The binder covers a patch of short helical segments and loops on a bacterial carrier domain-containing protein, a surface that mixes aspartates and serines with prolines and other hydrophobic residues. The binder is an antibody Fv, numbered sequentially along each chain rather than by an antibody scheme. All structures and binding effects here are predicted by a model, and none is measured in a lab.

Target: MSLEKNIAEVFALPESAVVDGLALSDIPAWDSLAHMMLIVRLEETYQIQFSGDEIADLRSVGDIRATLQGHGASV

Starting Fv: VH: EVQLVQSGAEVKKPGASVKVSCKASGYTFTSDVMHWVRQAPGQGLEWIGYIITDANYPTYRRKFQGRVTMTADTSTSTVYMELSSLRSEDTAVYYCARRNSSLQGGGFYYWGQGTLVTVSS VL: DVQVTQSPSSLSASVGDRVTITCRSSQSVGEVLGIKGLSWYLHKPGKAPQLLIYEASKRVSGVPDRFSGSGSGTDFTLTISSLQPEDFATYYCQQKQSEVITFGQGTKVEIK

Computed backbone of the complex, before any changes:
């Protein structure tokens, strides 16, 4: 399952709406629960652990991709 | 500087449609979420919905589903909101609005100047 | 659906008065990493609304420090510590819960 599809499912968006420039805070369904659900899903999918600083610093879809790539994920 | 410039005032009859435009400048229009808000005379602000401009993907408040259509044209940096089957209670000032992505919490920092739509027989 | 109620609906005040407006939501305001989805606006006829407070308590740059916001959960407050002539306007709170944006019905602050 692609990164875009994982993000789209958590936020109830179509996959085509998930683009790197999309700020998380602009996503209307974004809240604490959805944010933590996303983190858990990505950690399980990519077999990584985000640091607390990484979780706090994610601001866009592009940030998520770059952070996963920094953990060695193929995204 | 960020600017949102809306189309001019409209006068419509009940049952007609109106299409309001909002032209954006001073920022990267793609990968943005544009909201629409209206205010009827003597009433408060009412959120209508939003469009994700890159995806041309709108979401509407349930009250407006079936009567509102939002679209975006990235080549002209313009968002459109069309409201159909107009009634007198749709008389309002319609605003496009967006967040400043540096501010958190869902508040709209940037607003268009508003477009008065008058529905009268 | 979330209901957001402001109190009072209107008030009369004099320049220099302390004004307090409350915003009550039927559901807790959404938070992400402690970021509250509650905002306050000033609105004057013929002008677009002006964002005053974001994240429940943070002033937008350039907003005078006489404006302050507080609260959490379902109950929020906007305070104007010393009302000025330019502050006579209608004030709205805005709540974000998931994808839904809801405005309060407004509080009109009028000159006494």
């Amino acid at each position: 399952m692609s990164l875009e599809k994982n993000i789209a499912e958590v936020f109830a968006l179509p996959e085509s709406a998930v683009v790197d420039g999309l700020a998380l805070s602009d996503i209307p369904a974004w809240d604490s629960l959805a944010h933590m659900m996303l983190i858990v899903r990505l950690e399980e999918t990519y077999q990584i652990q985000f640091s607390g600083d990484e979780i706090a610093d994610l601001r866009s879809v592009g940030d998520i991709r770059a952070t996963l790539q920094g953990h060695g994920a193929s995204v | 500087e960020v600017q949102l410039v809306q189309s001019g005032a409209e006068v419509k009859k009940p049952g007609a449609s109106v299409k309001v435009s909002c032209k954006a400048s001073g920022y990267t229009f793609t990968s943005d979420v544009m909201h629409w808000v209206r205010q009827a005379p003597g009433q408060g602000l009412e959120w209508i919905g939003y469009i994700i401009t890159d995806a041309n993907y709108p979401t509407y408040r349930r009250k407006f589903q079936g009567r509102v259509t939002m679209t975006a044209d990235t080549s002209t940096s313009t968002v459109y909101m069309e409201l159909s089957s107009l009634r007198s209670e749709d008389t309002a000032v319609y605003y496009c609005a967006r967040r400043n992505s540096s501010l958190q919490g869902g508040g709209f920092y940037y607003w268009g100047q508003g477009t008065l739509v008058t529905v009268s027989s | 659906d979330v209901q957001v109620t402001q109190s009072p609906s209107s008030l009369s005040a004099s320049v220099g008065d302390r004004v307090t407006i409350t915003c009550r939501s039927s559901q807790s305001v959404g938070e992400v990493l402690g970021i509250k989805g509650l905002s306050w606006y000033l609105h004057k006829p013929g002008k677009a609304p002006q964002l005053l407070i974001y994240e429940a308590s943070k002033r937008v740059s350039g907003v005078p420090d006489r404006f302050s916001g507080s609260g959490s959960g379902t109950d929020f407050t906007l305070t104007i510590s010393s009302l000025q002539p330019e502050d006579f306007a209608t004030y709205y709170c805005q709540q974000k819960q998931s994808e839904v944006i809801t405005f309060g019905q407004g509080t009109k602050v009028e000159i006494k």

Each round mutates the parent sequence, meaning the best design so far, and is compared with it.

## Round 1: Y57R and S98I

Heavy-chain Y57R with light-chain S98I ranks lower. In the parent, Y57 rests against target P14, while S98 only grazes target P28, A29 and D31. The model cannot place the variant reliably. Losing an aromatic ring against proline is a plausible cost, but the two mutations cannot be separated.

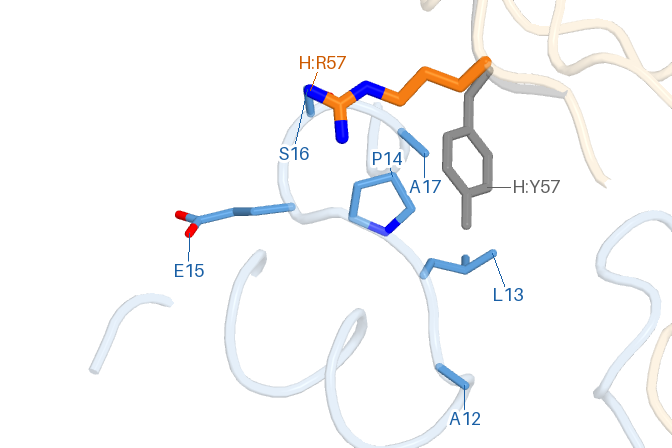
Heavy-chain Y57R laid onto the parent's pose, with the old side chain gray, the new one orange and target residues A12 to A17 blue. Dashes in these pictures mark polar contacts in a single prediction; the text follows the consensus of the predictions, so the two can differ.

## Round 2: V100A

Light-chain V100A leaves the ranking about the same. Neither valine nor alanine makes a lasting target contact, which probably explains the indifference. The parent keeps its valine.

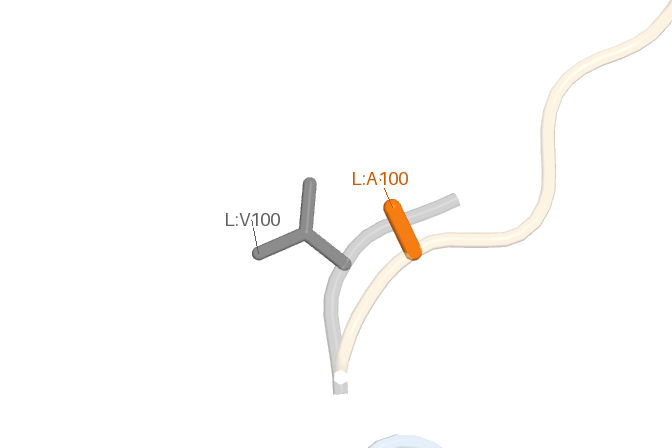
Light-chain V100A, with no target residue close enough to draw.

## Round 3: S98G and E99L

With light-chain S98G and E99L, the modelled interface deteriorates. E99 lies against target P28 and shares a backbone hydrogen bond with it, while S98 is marginal. The variant has no dependable pose. Glycine may loosen CDR-L3, or leucine may suit the site poorly.

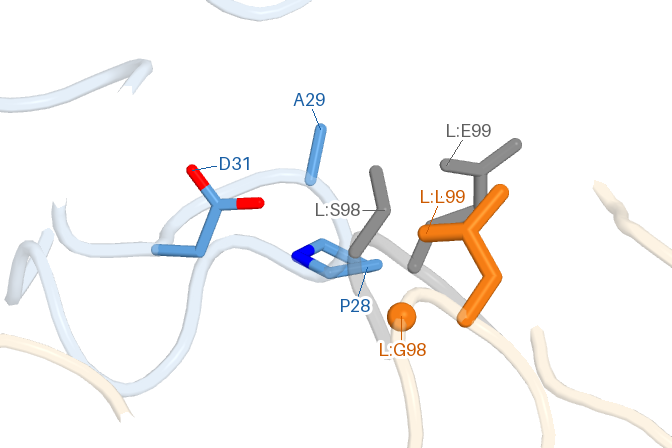
Light-chain S98G and E99L beside target P28, A29 and D31.

## Round 4: V33H and R99N

Heavy-chain V33H plus R99N is less likely to bind, by the model. Both original residues meet target D26, V33 through packing and R99 through a salt bridge, and R99 also hydrogen-bonds to target S25. The new contacts are uncertain, but short, neutral asparagine cannot supply that charge pairing, and histidine may crowd the site.

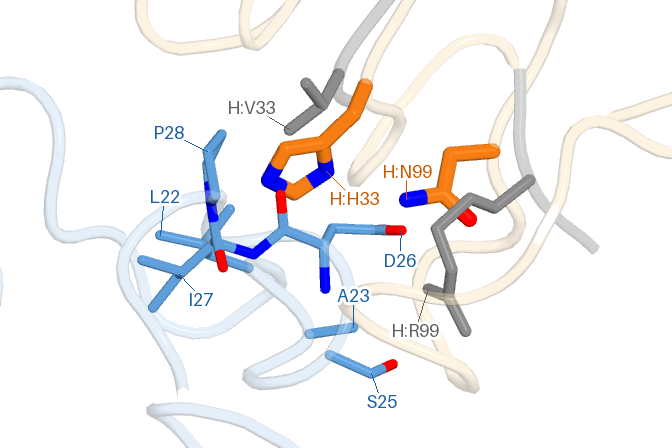
Heavy-chain V33H and R99N overlaid on the parent's pose near target S25, D26 and I27.

## Round 5: K96V

Light-chain K96V ranks lower. The lysine hydrogen-bonds to the target backbone at P28 and W30, and no trustworthy pose emerges without it. Valine has neither the reach nor a side-chain donor, so it presumably leaves this loop's carbonyls without a partner.

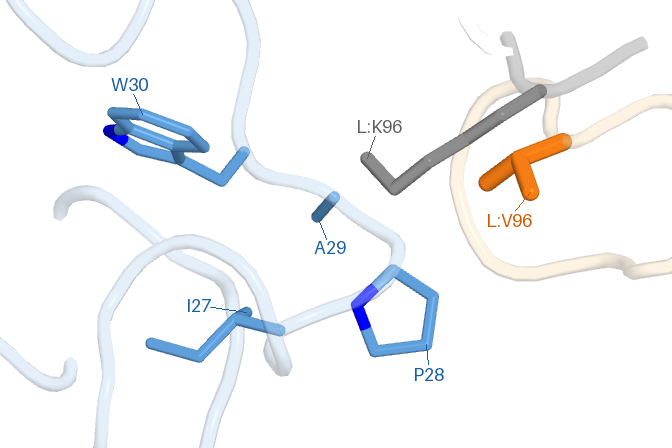
Light-chain K96V beside target I27, P28, A29 and W30.

## Round 6: L33F and E99L

Combining light-chain L33F and E99L makes the modelled interface deteriorate. L33 sits against target H35, I55 and A56, and E99 against target P28. The variant's placement is unresolved. E99L is shared with round 3, so this says little about phenylalanine itself.

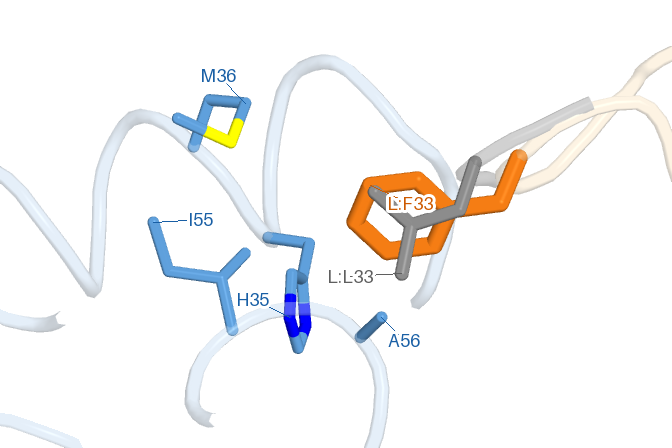
Light-chain L33F near target H35, M36, I55 and A56.

## Round 7: V33Y and K96L

Heavy-chain V33Y with light-chain K96L ranks lower. No reliable new contacts are available, but leucine, like valine, cannot reproduce the lysine's hydrogen bonds to the target backbone. Tyrosine may also be too bulky where V33 meets target D26.

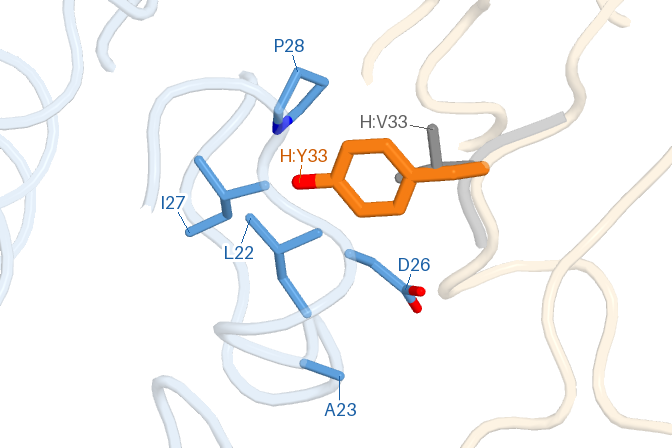
Heavy-chain V33Y overlaid on the parent's pose near target L22, D26 and P28.

## Round 8: E31K

Light-chain E31K makes the Fv less likely to bind, by the model. E31 hydrogen-bonds to target S32 through its backbone, which lysine could also do, yet the variant finds no convincing pose. The contacts do not explain this result.

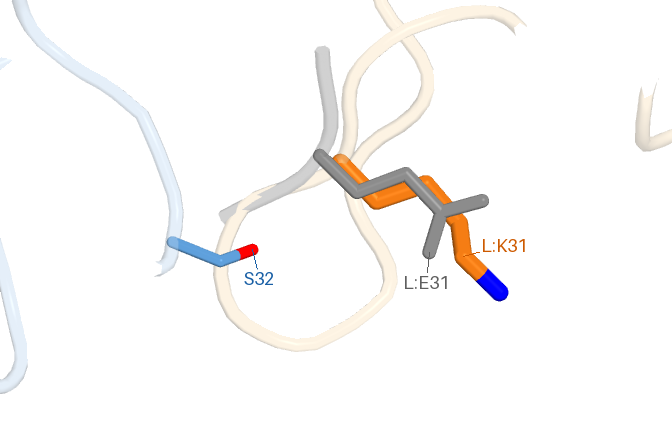
Light-chain E31K beside target S32.

## Round 9: S101E and V60A

Heavy-chain S101E and light-chain V60A together rank lower. S101 brushes target A23, S25 and D26, whereas V60 has no regular contact. Repulsion between glutamate and target D26 is a reasonable guess, though the variant's pose is uncertain and V60A could contribute.

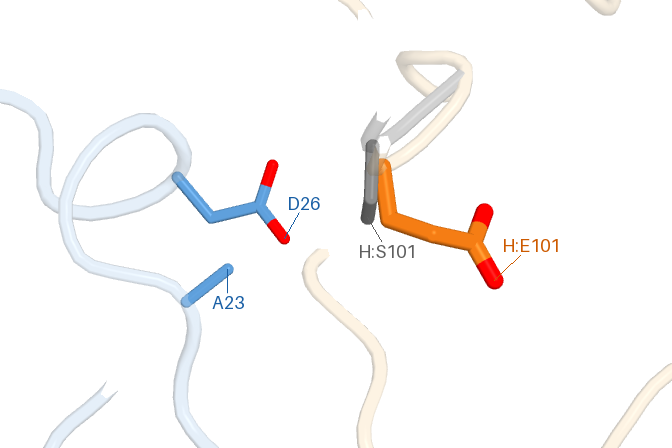
Heavy-chain S101E overlaid on the parent's pose near target A23 and D26.

## Round 10: E99L

With light-chain E99L alone, the modelled interface deteriorates. The contact with target P28 gives way to an unsettled pose. Leucine could make the same backbone hydrogen bond, so the glutamate side chain may help position the loop. This mutation could account for rounds 3 and 6, without clearing its partners there.

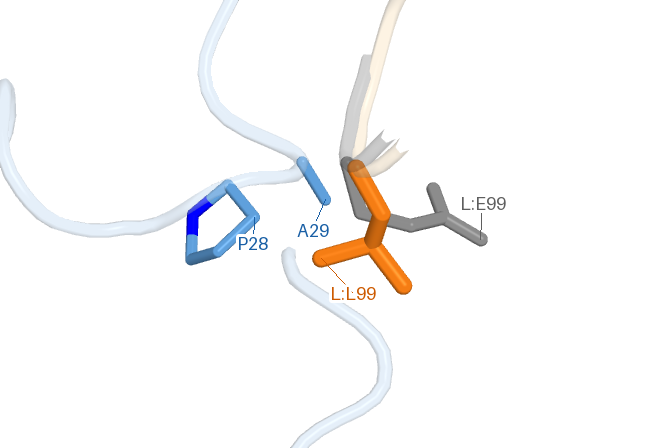
Light-chain E99L overlaid on the parent's pose near target P28 and A29.

## Round 11: D32P

Heavy-chain D32P ranks far higher and becomes the parent sequence. Aspartate has no stable target contact here, while proline nestles against target V19 and G21. The pose shifts, so that heavy-chain H35 hydrogen-bonds to target D26 and heavy-chain W47, a framework residue, meets target P28. In exchange, light-chain E31 loses a hydrogen bond to target S32, and light-chain V32 leaves target W30 and D31.

Proline probably helps by offering a nonpolar ring to a nonpolar stretch of loop. It may also stiffen CDR-H1, and it removes a negative charge near an acidic surface.

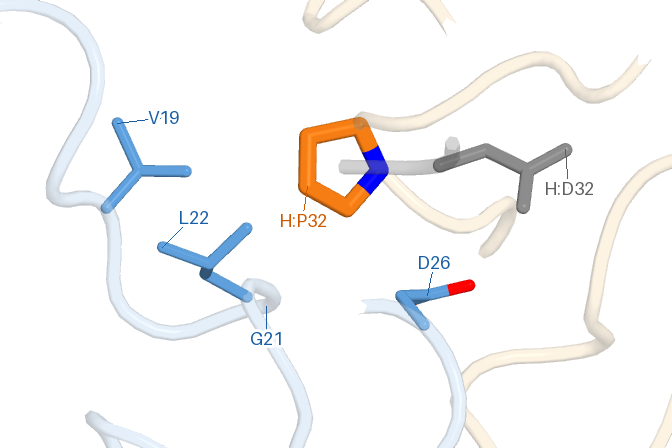
Heavy-chain D32P beside target V19, G21, L22 and D26.

## Round 12: Y57R and K96V

Heavy-chain Y57R with light-chain K96V is far less likely to bind, by the model. In the shifted parent, Y57 covers target L13 and P14, while K96 lies along target L24, S25 and P28 and hydrogen-bonds to the W30 backbone. The variant cannot be placed with confidence. The result fits round 5, though the share due to Y57R remains unknown.

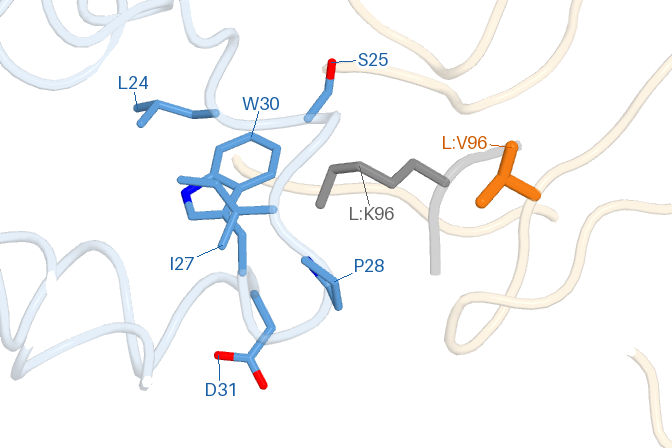
Light-chain K96V among target L24, S25, P28 and W30.

## Round 13: P32D and G37F

Heavy-chain P32D with light-chain G37F ranks lower. Phenylalanine reaches target W30, which glycine does not, but the restored aspartate lets go of target V19 and G21. The pose shifts again, recovering the earlier contacts of light-chain E31 and V32 and losing those of heavy-chain H35 and W47. This mirror image of round 11 suggests that proline sets the pose.

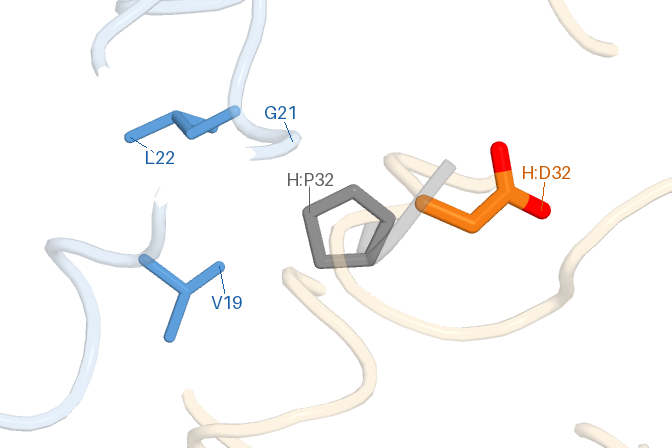
Heavy-chain P32D beside target V19, G21 and L22.

## Round 14: I52M

Heavy-chain I52M causes the modelled interface to deteriorate. Isoleucine touches target L13, A17 and L22, and methionine keeps only L13 and A17. As the pose moves, heavy-chain R99 and S101 gain hydrogen bonds to target S25 and D26, respectively, but heavy-chain P32 loses its packing and heavy-chain H35 its bond to D26. The branched isoleucine seems to fit this hydrophobic patch better than a flexible, straight chain.

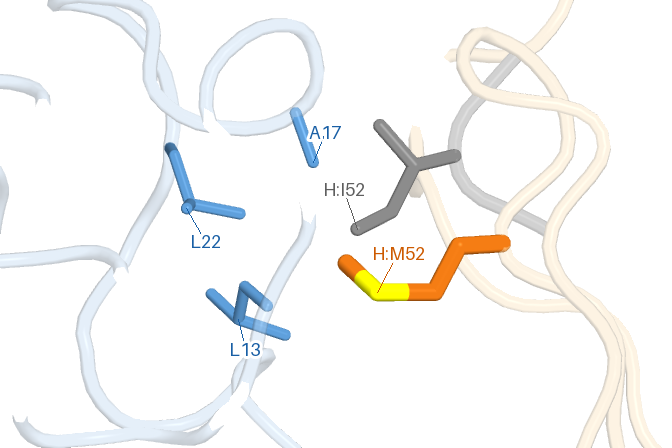
Heavy-chain I52M against target L13, A17 and L22.

## Round 15: Q104L and V32I

With heavy-chain Q104L and light-chain V32I, the modelled interface improves, and both are carried forward. Q104 contacts only target R59, whereas leucine adds target S60 and a hydrogen bond from its own backbone to target S25. Light-chain V32 touches target A56, but isoleucine has no persistent contact.

Elsewhere, heavy-chain H35 trades its earlier contacts with target D26 for a bond to that residue's backbone, and light-chain K36 no longer holds its positive charge near target R59. The contacts point toward leucine as the contributor, although neither mutation is tested alone.

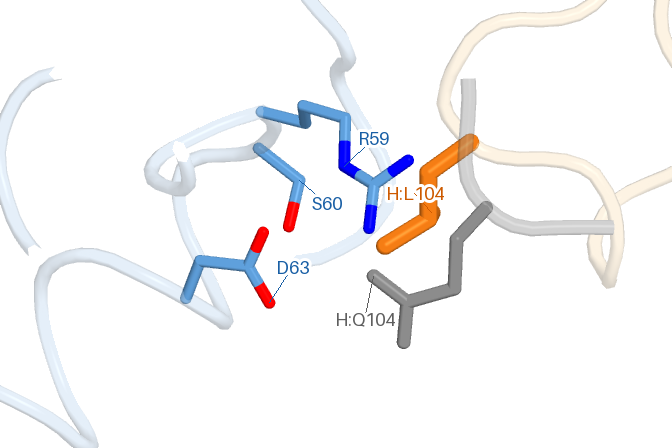
Heavy-chain Q104L near target R59, S60 and D63.

## Round 16: G107F

Heavy-chain G107F ranks far lower. Neither residue contacts the target consistently, so the effect appears indirect. Heavy-chain H35 and R99 lose hydrogen bonds to the target backbone at D26 and G21, and heavy-chain W47 leaves target P28. New contacts from light-chain K96 to target S25 and light-chain E99 to target P28 do not compensate. CDR-H3 may need glycine's small size or backbone freedom here.

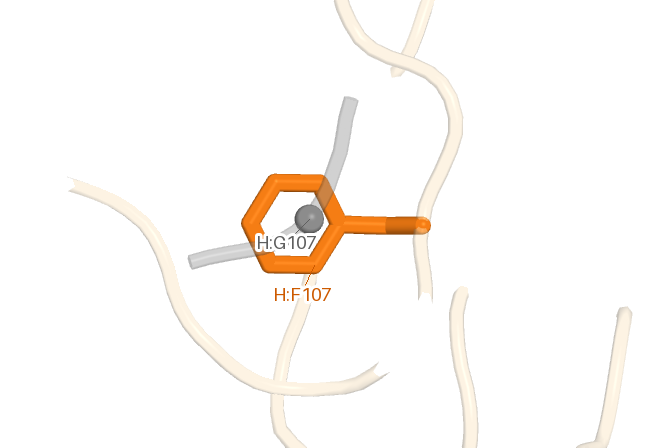
Heavy-chain G107F, with no target residue within drawing range.

## Round 17: D54N and L33F

Heavy-chain D54N plus light-chain L33F is more likely to bind, by the model, and both enter the parent sequence. D54 has no lasting contact in the current pose, while asparagine hydrogen-bonds to the backbone of target S16, plausibly because its amide can act as a donor. Phenylalanine keeps leucine's contacts with target D31, S32 and H35, and its larger ring also reaches target L24.

Either mutation could carry the gain. Compared with round 6, L33F has a different partner mutation and different surroundings.

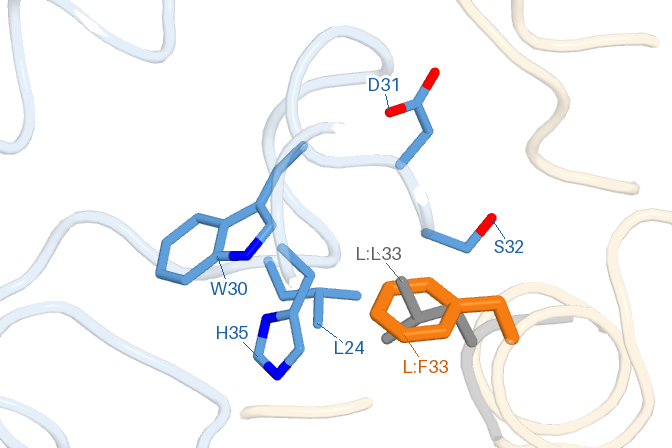
Light-chain L33F among target L24, D31, S32 and H35.

## Round 18: L104Q and F33L

Reverting heavy-chain L104Q and light-chain F33L together makes the modelled interface deteriorate sharply. Glutamine retains only target R59, and leucine only target H35. Heavy-chain R99 also loses contact with target A23, and light-chain K96 loses its bond to the target I27 backbone. This supports keeping L104 and F33 as a pair, without showing which matters more.

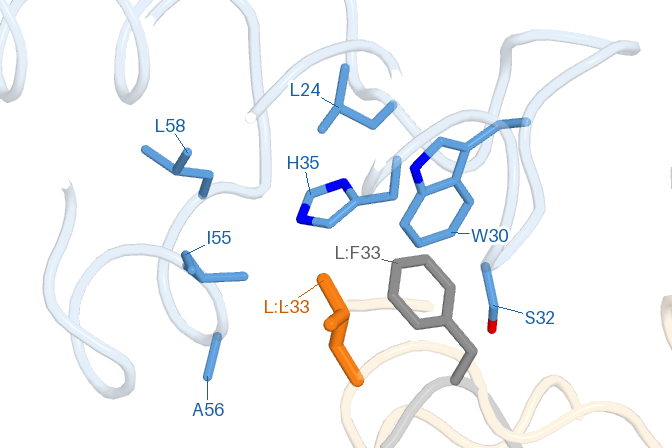
Light-chain F33L near target L24, W30, H35 and A56.

## What the predictions favor

The best design is the one from round 17, which ranks far higher than the start and has a confidently predicted interface. It carries heavy-chain D32P, D54N and Q104L with light-chain V32I and L33F.

Final Fv: VH: EVQLVQSGAEVKKPGASVKVSCKASGYTFTSPVMHWVRQAPGQGLEWIGYIITNANYPTYRRKFQGRVTMTADTSTSTVYMELSSLRSEDTAVYYCARRNSSLLGGGFYYWGQGTLVTVSS VL: DVQVTQSPSSLSASVGDRVTITCRSSQSVGEIFGIKGLSWYLHKPGKAPQLLIYEASKRVSGVPDRFSGSGSGTDFTLTISSLQPEDFATYYCQQKQSEVITFGQGTKVEIK

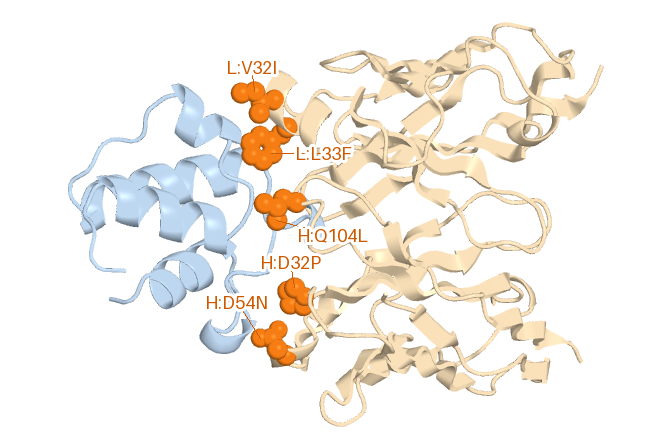
The final complex, with the target pale blue, the binder pale orange and side chains that differ from the start as orange spheres.

At the center of the site, the predictions favor long, positively charged hydrogen-bond donors. Heavy-chain R99 pairs with target D26, and light-chain K96 bonds to the target backbone at L24, I27 and W30. Heavy-chain H35 and N54 also engage the target backbone, while the backbones of heavy-chain L104 and G106 hold target S25.

Around that center, they favor well-fitted nonpolar side chains. The clearest cases, each tested alone, are proline at heavy-chain 32 against target V19, G21 and L22, and isoleucine at heavy-chain 52 against target L13 and A17. Heavy-chain W47 and Y50 set aromatic rings against target P28, as heavy-chain Y57 does against target P14. Leucine at heavy-chain 104, beside target R59 and S60, and phenylalanine at light-chain 33, beside target L24 and H35, are supported only in combinations.

The predictions disfavor replacing light-chain K96 with an aliphatic residue, restoring aspartate at heavy-chain 32, or putting a bulky ring at heavy-chain G107, even though that glycine makes no steady target contact. Light-chain E31K and E99L are also best avoided, although both are tested only in the starting design.